Interviewer: The target is a heme-binding protein from Alphaproteobacteria, possibly just one domain of it: MTLDEKPTILSLERAETMIAAGFRKGGELGLKPLSIAVLDAGGHLLAFGRQDGSSIMRPQIAIAKASGALGLGVSSRTIGEMAGERPSFIAALHRLSPQGLLPAAGGLLVADSEGRLLGAIGVTGDTSDNDELCALAGVAEAGFTTPG

The starting design is a 93-residue minibinder: SEEERRRRLERLVREIRRILRQIRREIEEADLSEETREVMLENLDFNRDMMERLIRIFLEENDEDSVDNARTLRRLARIYRRRIRAQIRANLR

Modelled complex:
């Protein structure tokens, strides 16, 4: 068991790097204040950041985007596209819990360079497309990838 | 008919559950480090819990939308299986 010595769990340090890079990207794009959540592989909140001026509802939204991606195994954009094709699927997702899933862009799976799923990131605060750009920037800065 | 719809829904649910059991077996049997196996099983448990909660909703409602939604969930389970298999291959010791 010593051959795989480079553990690829999602550390707090890496999660904080993702959050900081996401905020930096938002600043570069001139976005409204963001909230960013990072979940581990089991769906537990590992790190969260809220910029000054982000609404009190943004923590729940950021977590819901990440949780949905992690639980369904695809980005929250893809969930939203599926939901647009099937309104009843959206209704079922809403029944899971008020904080369970949010089918809008800004939630991404987080994987290492070898494809190991480590967790998820969720961003909210501006348009869903811009939220996703910030999530992508965070994933890339921390040296991770995001499977589709 | 309502009875036919229920049979179709239950068949789809069985397929989804079969896929999830297959994924667990593959993670448990593959030659992975204990750390990698633990992370993958934690994610599988989260995914399975989410899918089972949706299954409960579909079975309770038992309408044509529920059948279509179960087909969507089956597609998601197959996507997840494909990702897990790639992940296993990338992490074999």
């Amino acid at each position: 068991m010593t051959l795989d010595e480079k553990p690829t769990i999602l550390s707090l340090e890496r999660a904080e790097t993702m959050i900081a890079a996401g905020f930096r990207k938002g600043g570069e794009l001139g976005l409204k204040p963001l909230s960013i959540a990072v979940l581990d592989a089991g769906g537990h909140l590992l790190a969260f950041g809220r910029q000054d001026g982000s609404s009190i509802m943004r923590p729940q939204i950021a977590i819901a985007k990440a949780s949905g991606a992690l639980g369904l195994g695809v980005s929250s954009r893809t969930i939203g596209e599926m939901a647009g094709e099937r309104p009843s699927f959206i209704a079922a997702l809403h029944r899971l819990s008020p904080q369970g899933l949010l089918p809008a862009a800004g939630g991404l799976l987080v994987a290492d360079s070898e494809g190991r799923l480590l967790g998820a990131i969720g961003v909210t605060g501006d348009t869903s497309d811009n939220d996703e750009l910030c999530a992508l920037a965070g994933v890339a800065e921390a040296g991770f990838t995001t499977p589709g | 008919s309502e009875e036919e719809r229920r049979r179709r829904l239950e068949r789809l649910v069985r397929e989804i559950r079969r896929i999830l059991r297959q994924i667990r077996r593959e993670i448990e049997e593959a030659d992975l480090s204990e750390e990698t196996r633990e992370v993958m099983l934690e994610n599988l448990d989260f995914n399975r819990d989410m899918m089972e909660r949706l299954i409960r909703i579909f079975l309770e409602e038992n309408d044509e939308d529920s059948v279509d939604n179960a087909r969507t969930l089956r597609r998601l389970a197959r996507i997840y299986r494909r990702r897990i298999r790639a992940q296993i291959r990338a992490n074999l010791r």

Where do they meet?

Designer: The binder's second and third helices cover target helices around L70, F89 and L96, plus loops around A41 and R116. All structures and binding effects here come from computation, not measurement. Each step is compared with the baseline, the best design so far.

Interviewer: Identify the impact of E35D with I57L on binding strength.

Designer: Predicted strength is essentially unaffected, so the baseline stays. In the second helix, residue 35 shifts from target P7 to T8, while residue 57 keeps target R95 and trades L96 for A92. Binder E60 loses its salt bridge to target R95, apparently at little net cost.

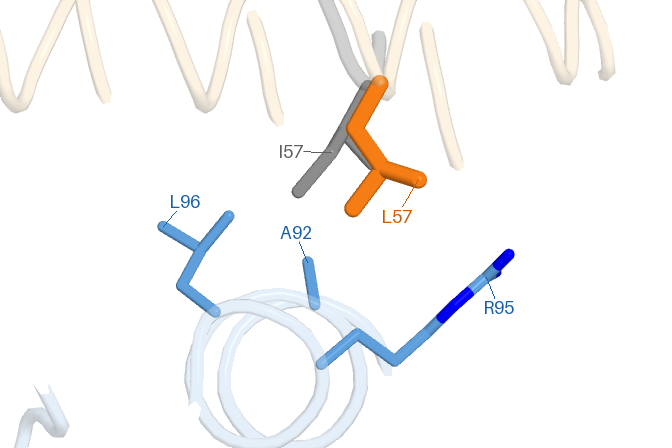
I57L beside target A92, R95 and L96, with the old side chain gray, the new one orange and target residues blue. These views use one predicted model apiece and draw its polar contacts as dashes; the text follows the consensus of the predictions, so the two can differ.

Interviewer: Do E34A, E35R and D68N leave binding unchanged?

Designer: Yes, about unchanged in the model, and they are dropped. Binder residue 34 has no steady contact either way, and 68, in the third helix, only grazes target R86. Residue 35 moves from target P7 to T8 and I9. This edge seems to tolerate either charge.

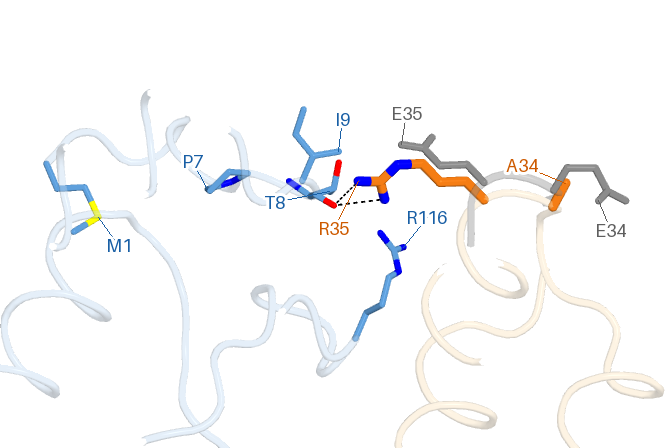
E35R and E34A with target P7, T8, I9 and R116.

Interviewer: What's the verdict on E42H with N69F?

Designer: Unfavourable, with much weaker predicted binding and no reliable placement of the binder. Binder E42 only brushes target A41 and G42, but N69, in the third helix, hydrogen-bonds to target S88 and rests against F89. Phenylalanine cannot make that bond and may crowd the spot, though the histidine could share the blame.

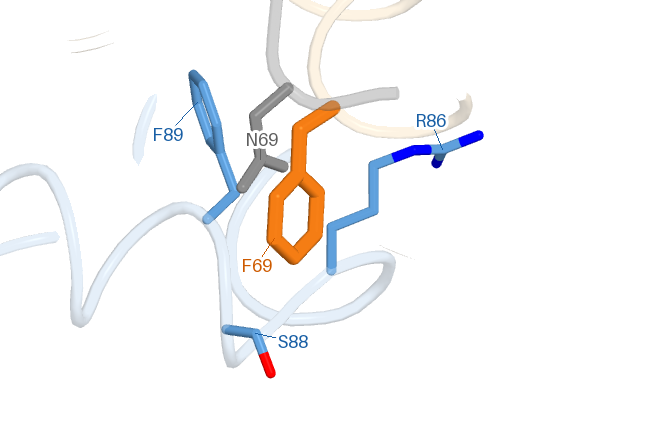
N69F with target R86, S88 and F89.

Interviewer: True or false: A90F would favor binding.

Designer: False; predicted binding hardly moves, so alanine stays. Late in the third helix, the ring turns a glancing contact with target E114 into packing, but a charged loop residue probably offers it little hydrophobic reward.

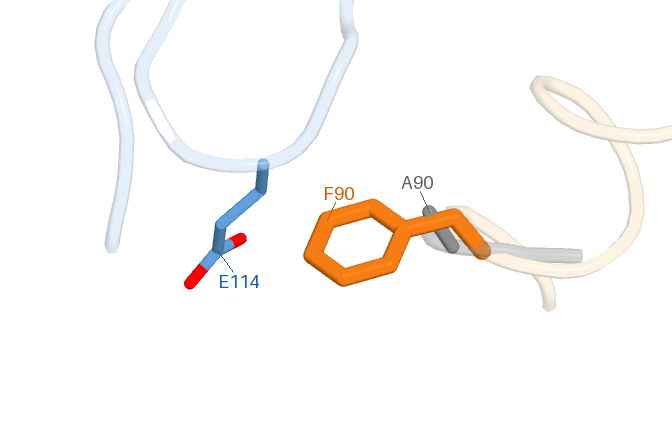
A90F with target E114.

Interviewer: What impact does Q87A have?

Designer: Predicted strength increases greatly, making this the baseline. In the third helix, glutamine lies against target R116, whereas alanine meets G115. Binder N91 gains a hydrogen bond to the target's E114 backbone and packs against R116. The smaller side chain probably lets the helix settle against this loop.

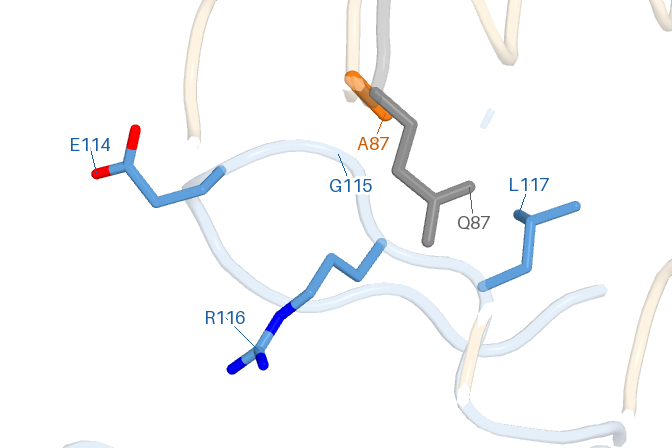
Q87A with target E114, G115, R116 and L117.

Interviewer: Does L76E leave binding unchanged?

Designer: No, predicted binding falls sharply, with no dependable bound arrangement. Binder L76, midway along the third helix, sits against target L72, V74 and M82. Burying a carboxylate in that greasy patch would probably be costly, so leucine stays.

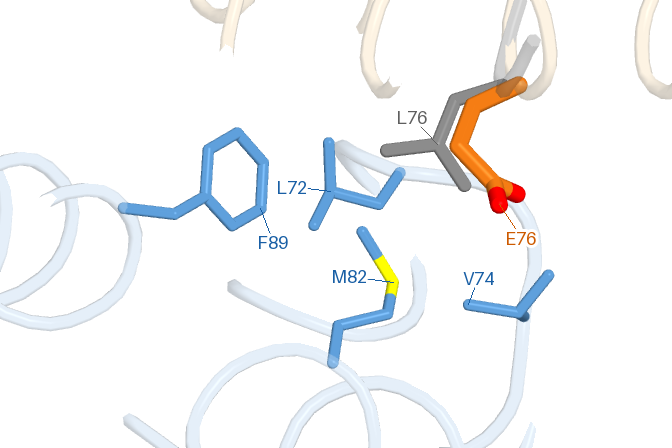
L76E with target L72, V74, M82 and F89.

Interviewer: What's the verdict on N47W?

Designer: Unfavourable, with far weaker binding expected. In the second helix, asparagine hydrogen-bonds to the target's G71 backbone. Tryptophan lies against G71 and L72 without that bond, and binder M50 loses target L72. Bulk seems a poor substitute for a well-placed polar group.

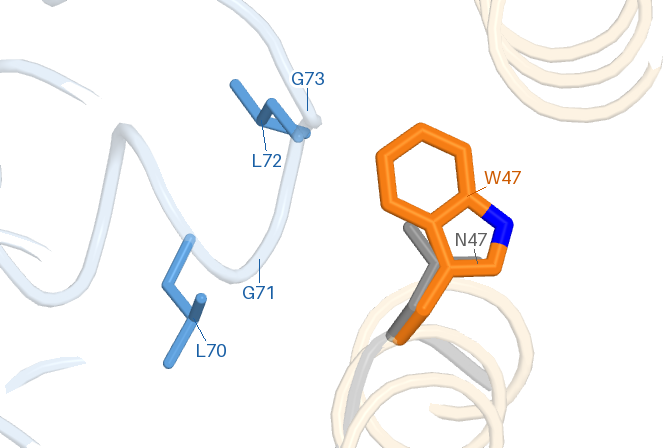
N47W with target L70, G71, L72 and G73.

Interviewer: True or false: I57V, E61A and R83N together would favor binding.

Designer: False; they are predicted to disfavor it. Residue 57 trades target L96 for A92, and residue 61 loses its salt bridge to target R95. In the third helix, residue 83 gives up its hydrogen bond to the target's G73 backbone and its packing with L117 and P147. Binder R75 also nears the like-charged target R86. No single cause can be picked out.

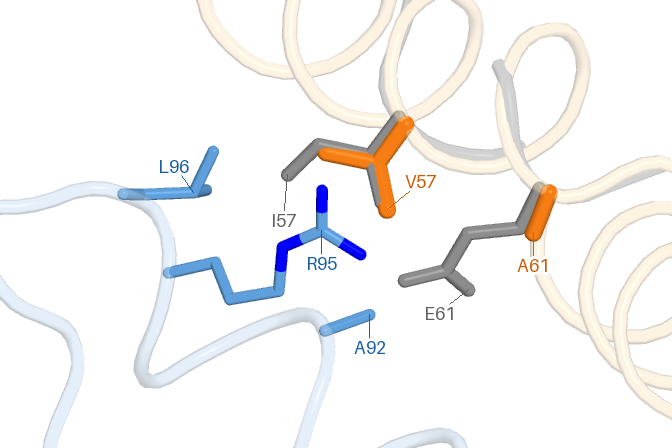
I57V and E61A with target A92, R95 and L96.

Interviewer: Identify the impact of F46L, R75K and N91A.

Designer: Computed binding strength decreases greatly. Binder F46, in the second helix, covers target G42, G43, L70 and G71, while leucine reaches only the last two. Alanine at 91 loses the bond to the target's E114 backbone and the packing with R116. Either loss could outweigh the closer contact of binder K75 with target M82.

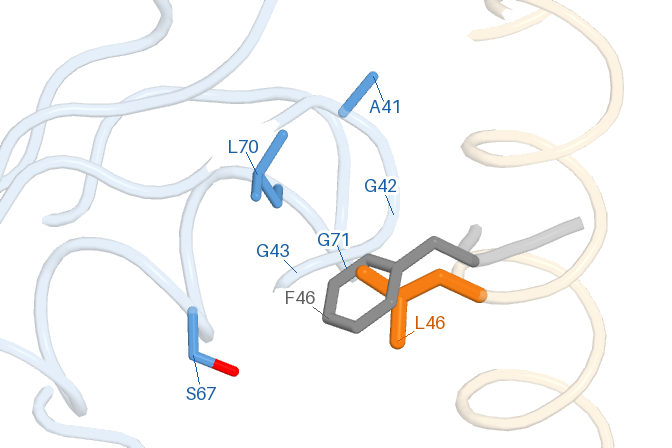
F46L with target G42, G43, L70 and G71.

Interviewer: Does M40F leave binding unchanged?

Designer: No, modelled binding goes down, so methionine stays. This second-helix position goes from grazing target R116 to packing against it. The contacts don't explain the decline.

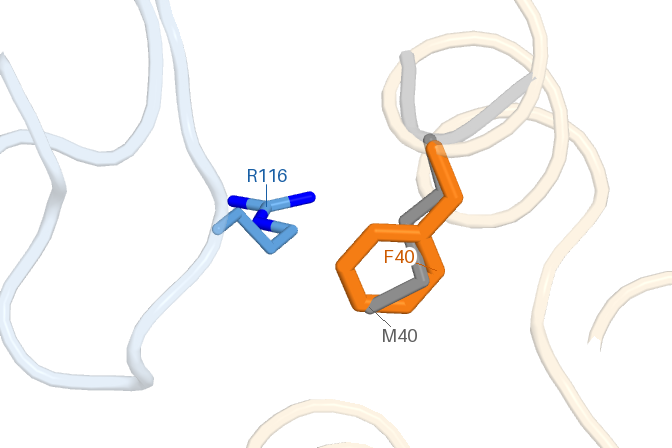
M40F with target R116.

Interviewer: What's the verdict on T36Y?

Designer: Unfavourable, with much weaker predicted binding. Early in the second helix, threonine hydrogen-bonds to target R116. Tyrosine bonds to the target's L117 backbone instead and reaches T8. Binder A87 and A90 lose their packing with target G115 and E114, and binder N91 swaps its E114 bond for one to R116. The ring may pry the third helix from that loop.

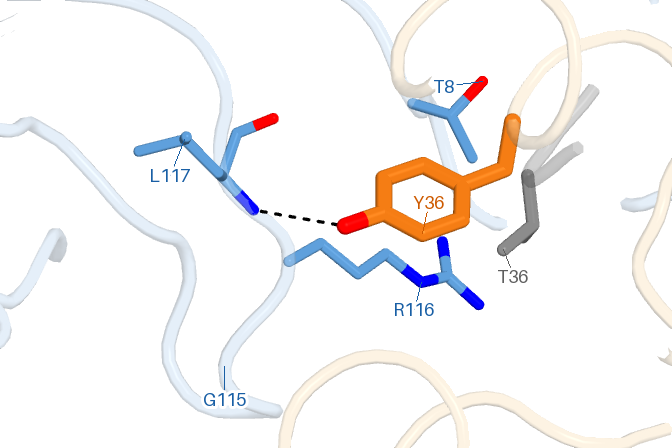
T36Y with target T8, G115, R116 and L117.

Interviewer: True or false: L54V would favor binding.

Designer: False; predicted binding is about the same, and leucine stays. In the second helix, valine loses target A92 but keeps L93 and L96, which seems to be enough hydrophobic contact.

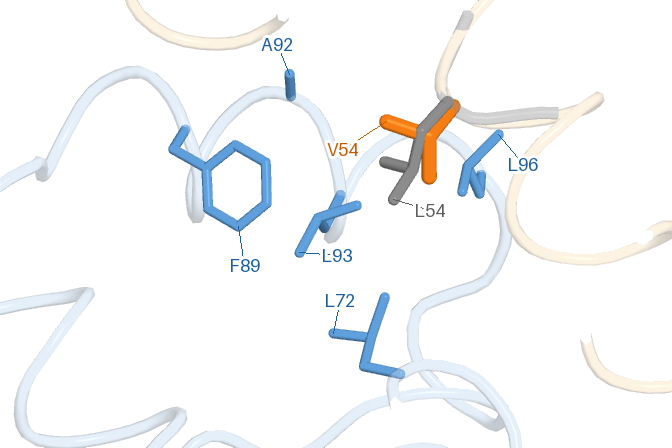
L54V with target A92, L93 and L96.

Interviewer: What impact do F46Y, D68Y and R83P have?

Designer: Predicted strength is essentially unaffected, so the baseline holds. Tyrosine at 46 keeps the phenylalanine's contacts, and tyrosine at 68 leans on target R86. Proline at 83 abandons target G73, L117 and P147. Either that arginine is dispensable or gains elsewhere offset its loss.

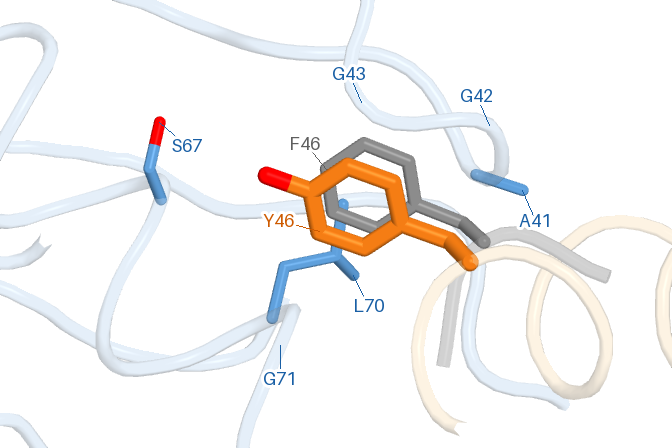
F46Y with target G42, G43, L70 and G71.

Interviewer: Do F46L, N69R and R83Q leave binding unchanged?

Designer: No, predicted binding drops steeply, and the binder's position becomes uncertain. The mutations replace the ring over target G42 and G43, the asparagine bonded to target S88 and the arginine bonded to target G73. F46L and substitutions at 69 have each appeared in another large decline, but never alone, so they remain only suspects.

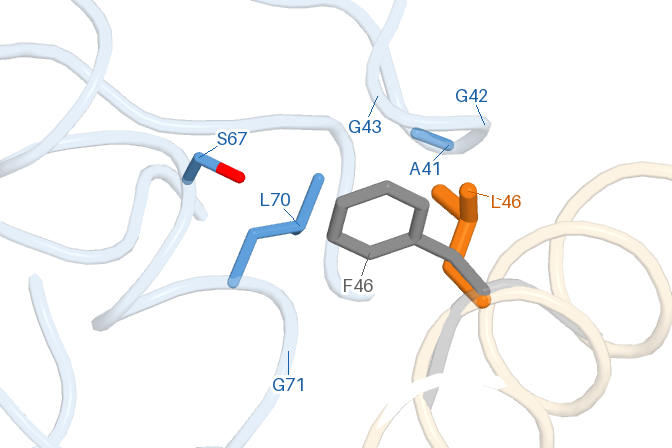
F46L, overlaid on the baseline's pose, with target G42, G43, L70 and G71.

Interviewer: What's the verdict on L76I?

Designer: Unfavourable, with weaker binding predicted. Isoleucine keeps target L72 and M82 but exchanges V74 for F89. It is just as greasy as leucine but branches nearer the backbone, so shape probably matters here too.

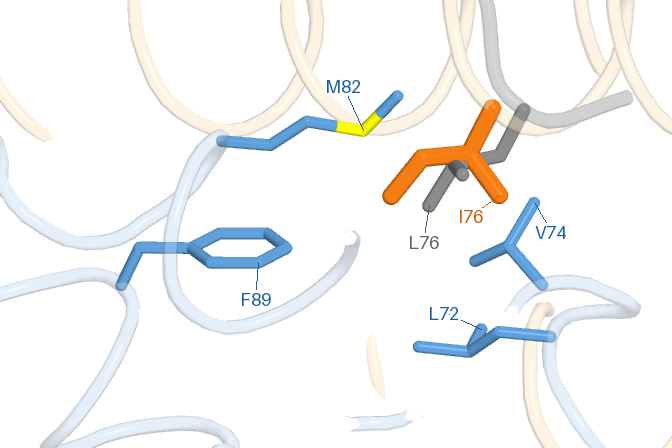
L76I with target L72, V74, M82 and F89.

Interviewer: True or false: N43H, N47Q and A90R would favor binding.

Designer: True in the model, and they join the baseline. In the second helix, residue 43 moves its hydrogen bond from the target's A41 backbone to L70's. Glutamine at 47 keeps the bond to target G71 and adds packing there. Arginine at 90 lies against target E114, a suitable charge, though no salt bridge appears. The credit belongs to the set.

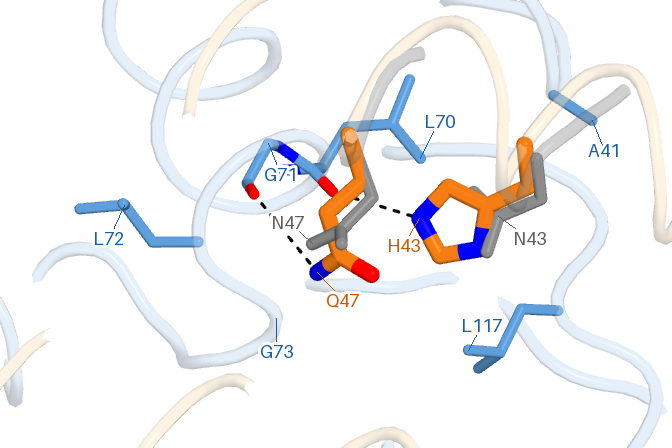
N43H and N47Q with target A41, L70, G71 and L117.

Interviewer: Identify the impact of H43A with Y80I.

Designer: Predicted strength increases, and both are kept. Alanine at 43 retains target L117 but releases L70, and binder Q47 switches its backbone bond from target G71 to L70. In the third helix, residue 80 moves from target L117 to G73. Smaller side chains may ease the fit, though neither is tested alone.

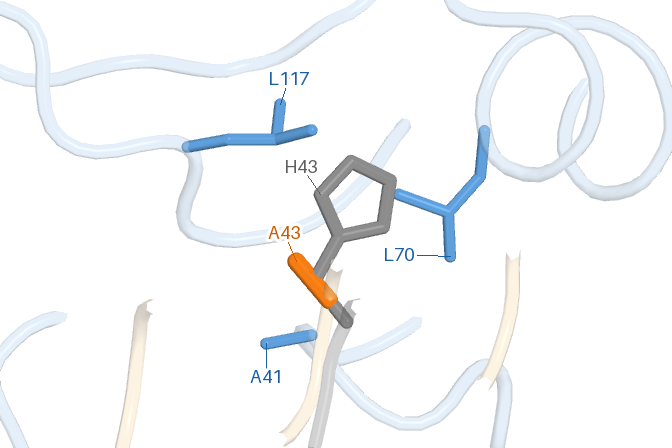
H43A with target A41, L70 and L117.

Interviewer: Which design comes out best overall?

Designer: This last one, predicted to bind far better than the start, with a confidently modelled interface. It carries N43A, N47Q, Y80I, Q87A and A90R: SEEERRRRLERLVREIRRILRQIRREIEEADLSEETREVMLEALDFQRDMMERLIRIFLEENDEDSVDNARTLRRLARIIRRRIRAAIRRNLR

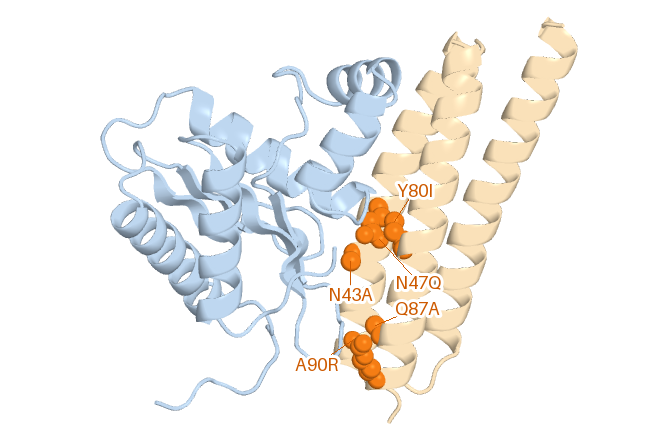
The final complex, with the target pale blue, the binder pale orange and side chains that differ from the start as orange spheres.

Interviewer: What does this target want from a binder?

Designer: The predictions favor leucine at binder position 76 against target L72, V74 and M82, alanine at 87 beside target G115, and an amide at 47 reaching the backbone of target L70 or G71. They also favor keeping threonine at 36 by target R116, and accept leucine or valine at 54.

With less certainty, because these change only in groups, they favor an aromatic ring at 46, asparagines at 69 and 91 for hydrogen bonds, glutamate at 61 facing target R95, and alanine at 43 paired with isoleucine at 80. They argue against negative charge or isoleucine's branching at 76, and against bulky rings at 36, 40 and 47.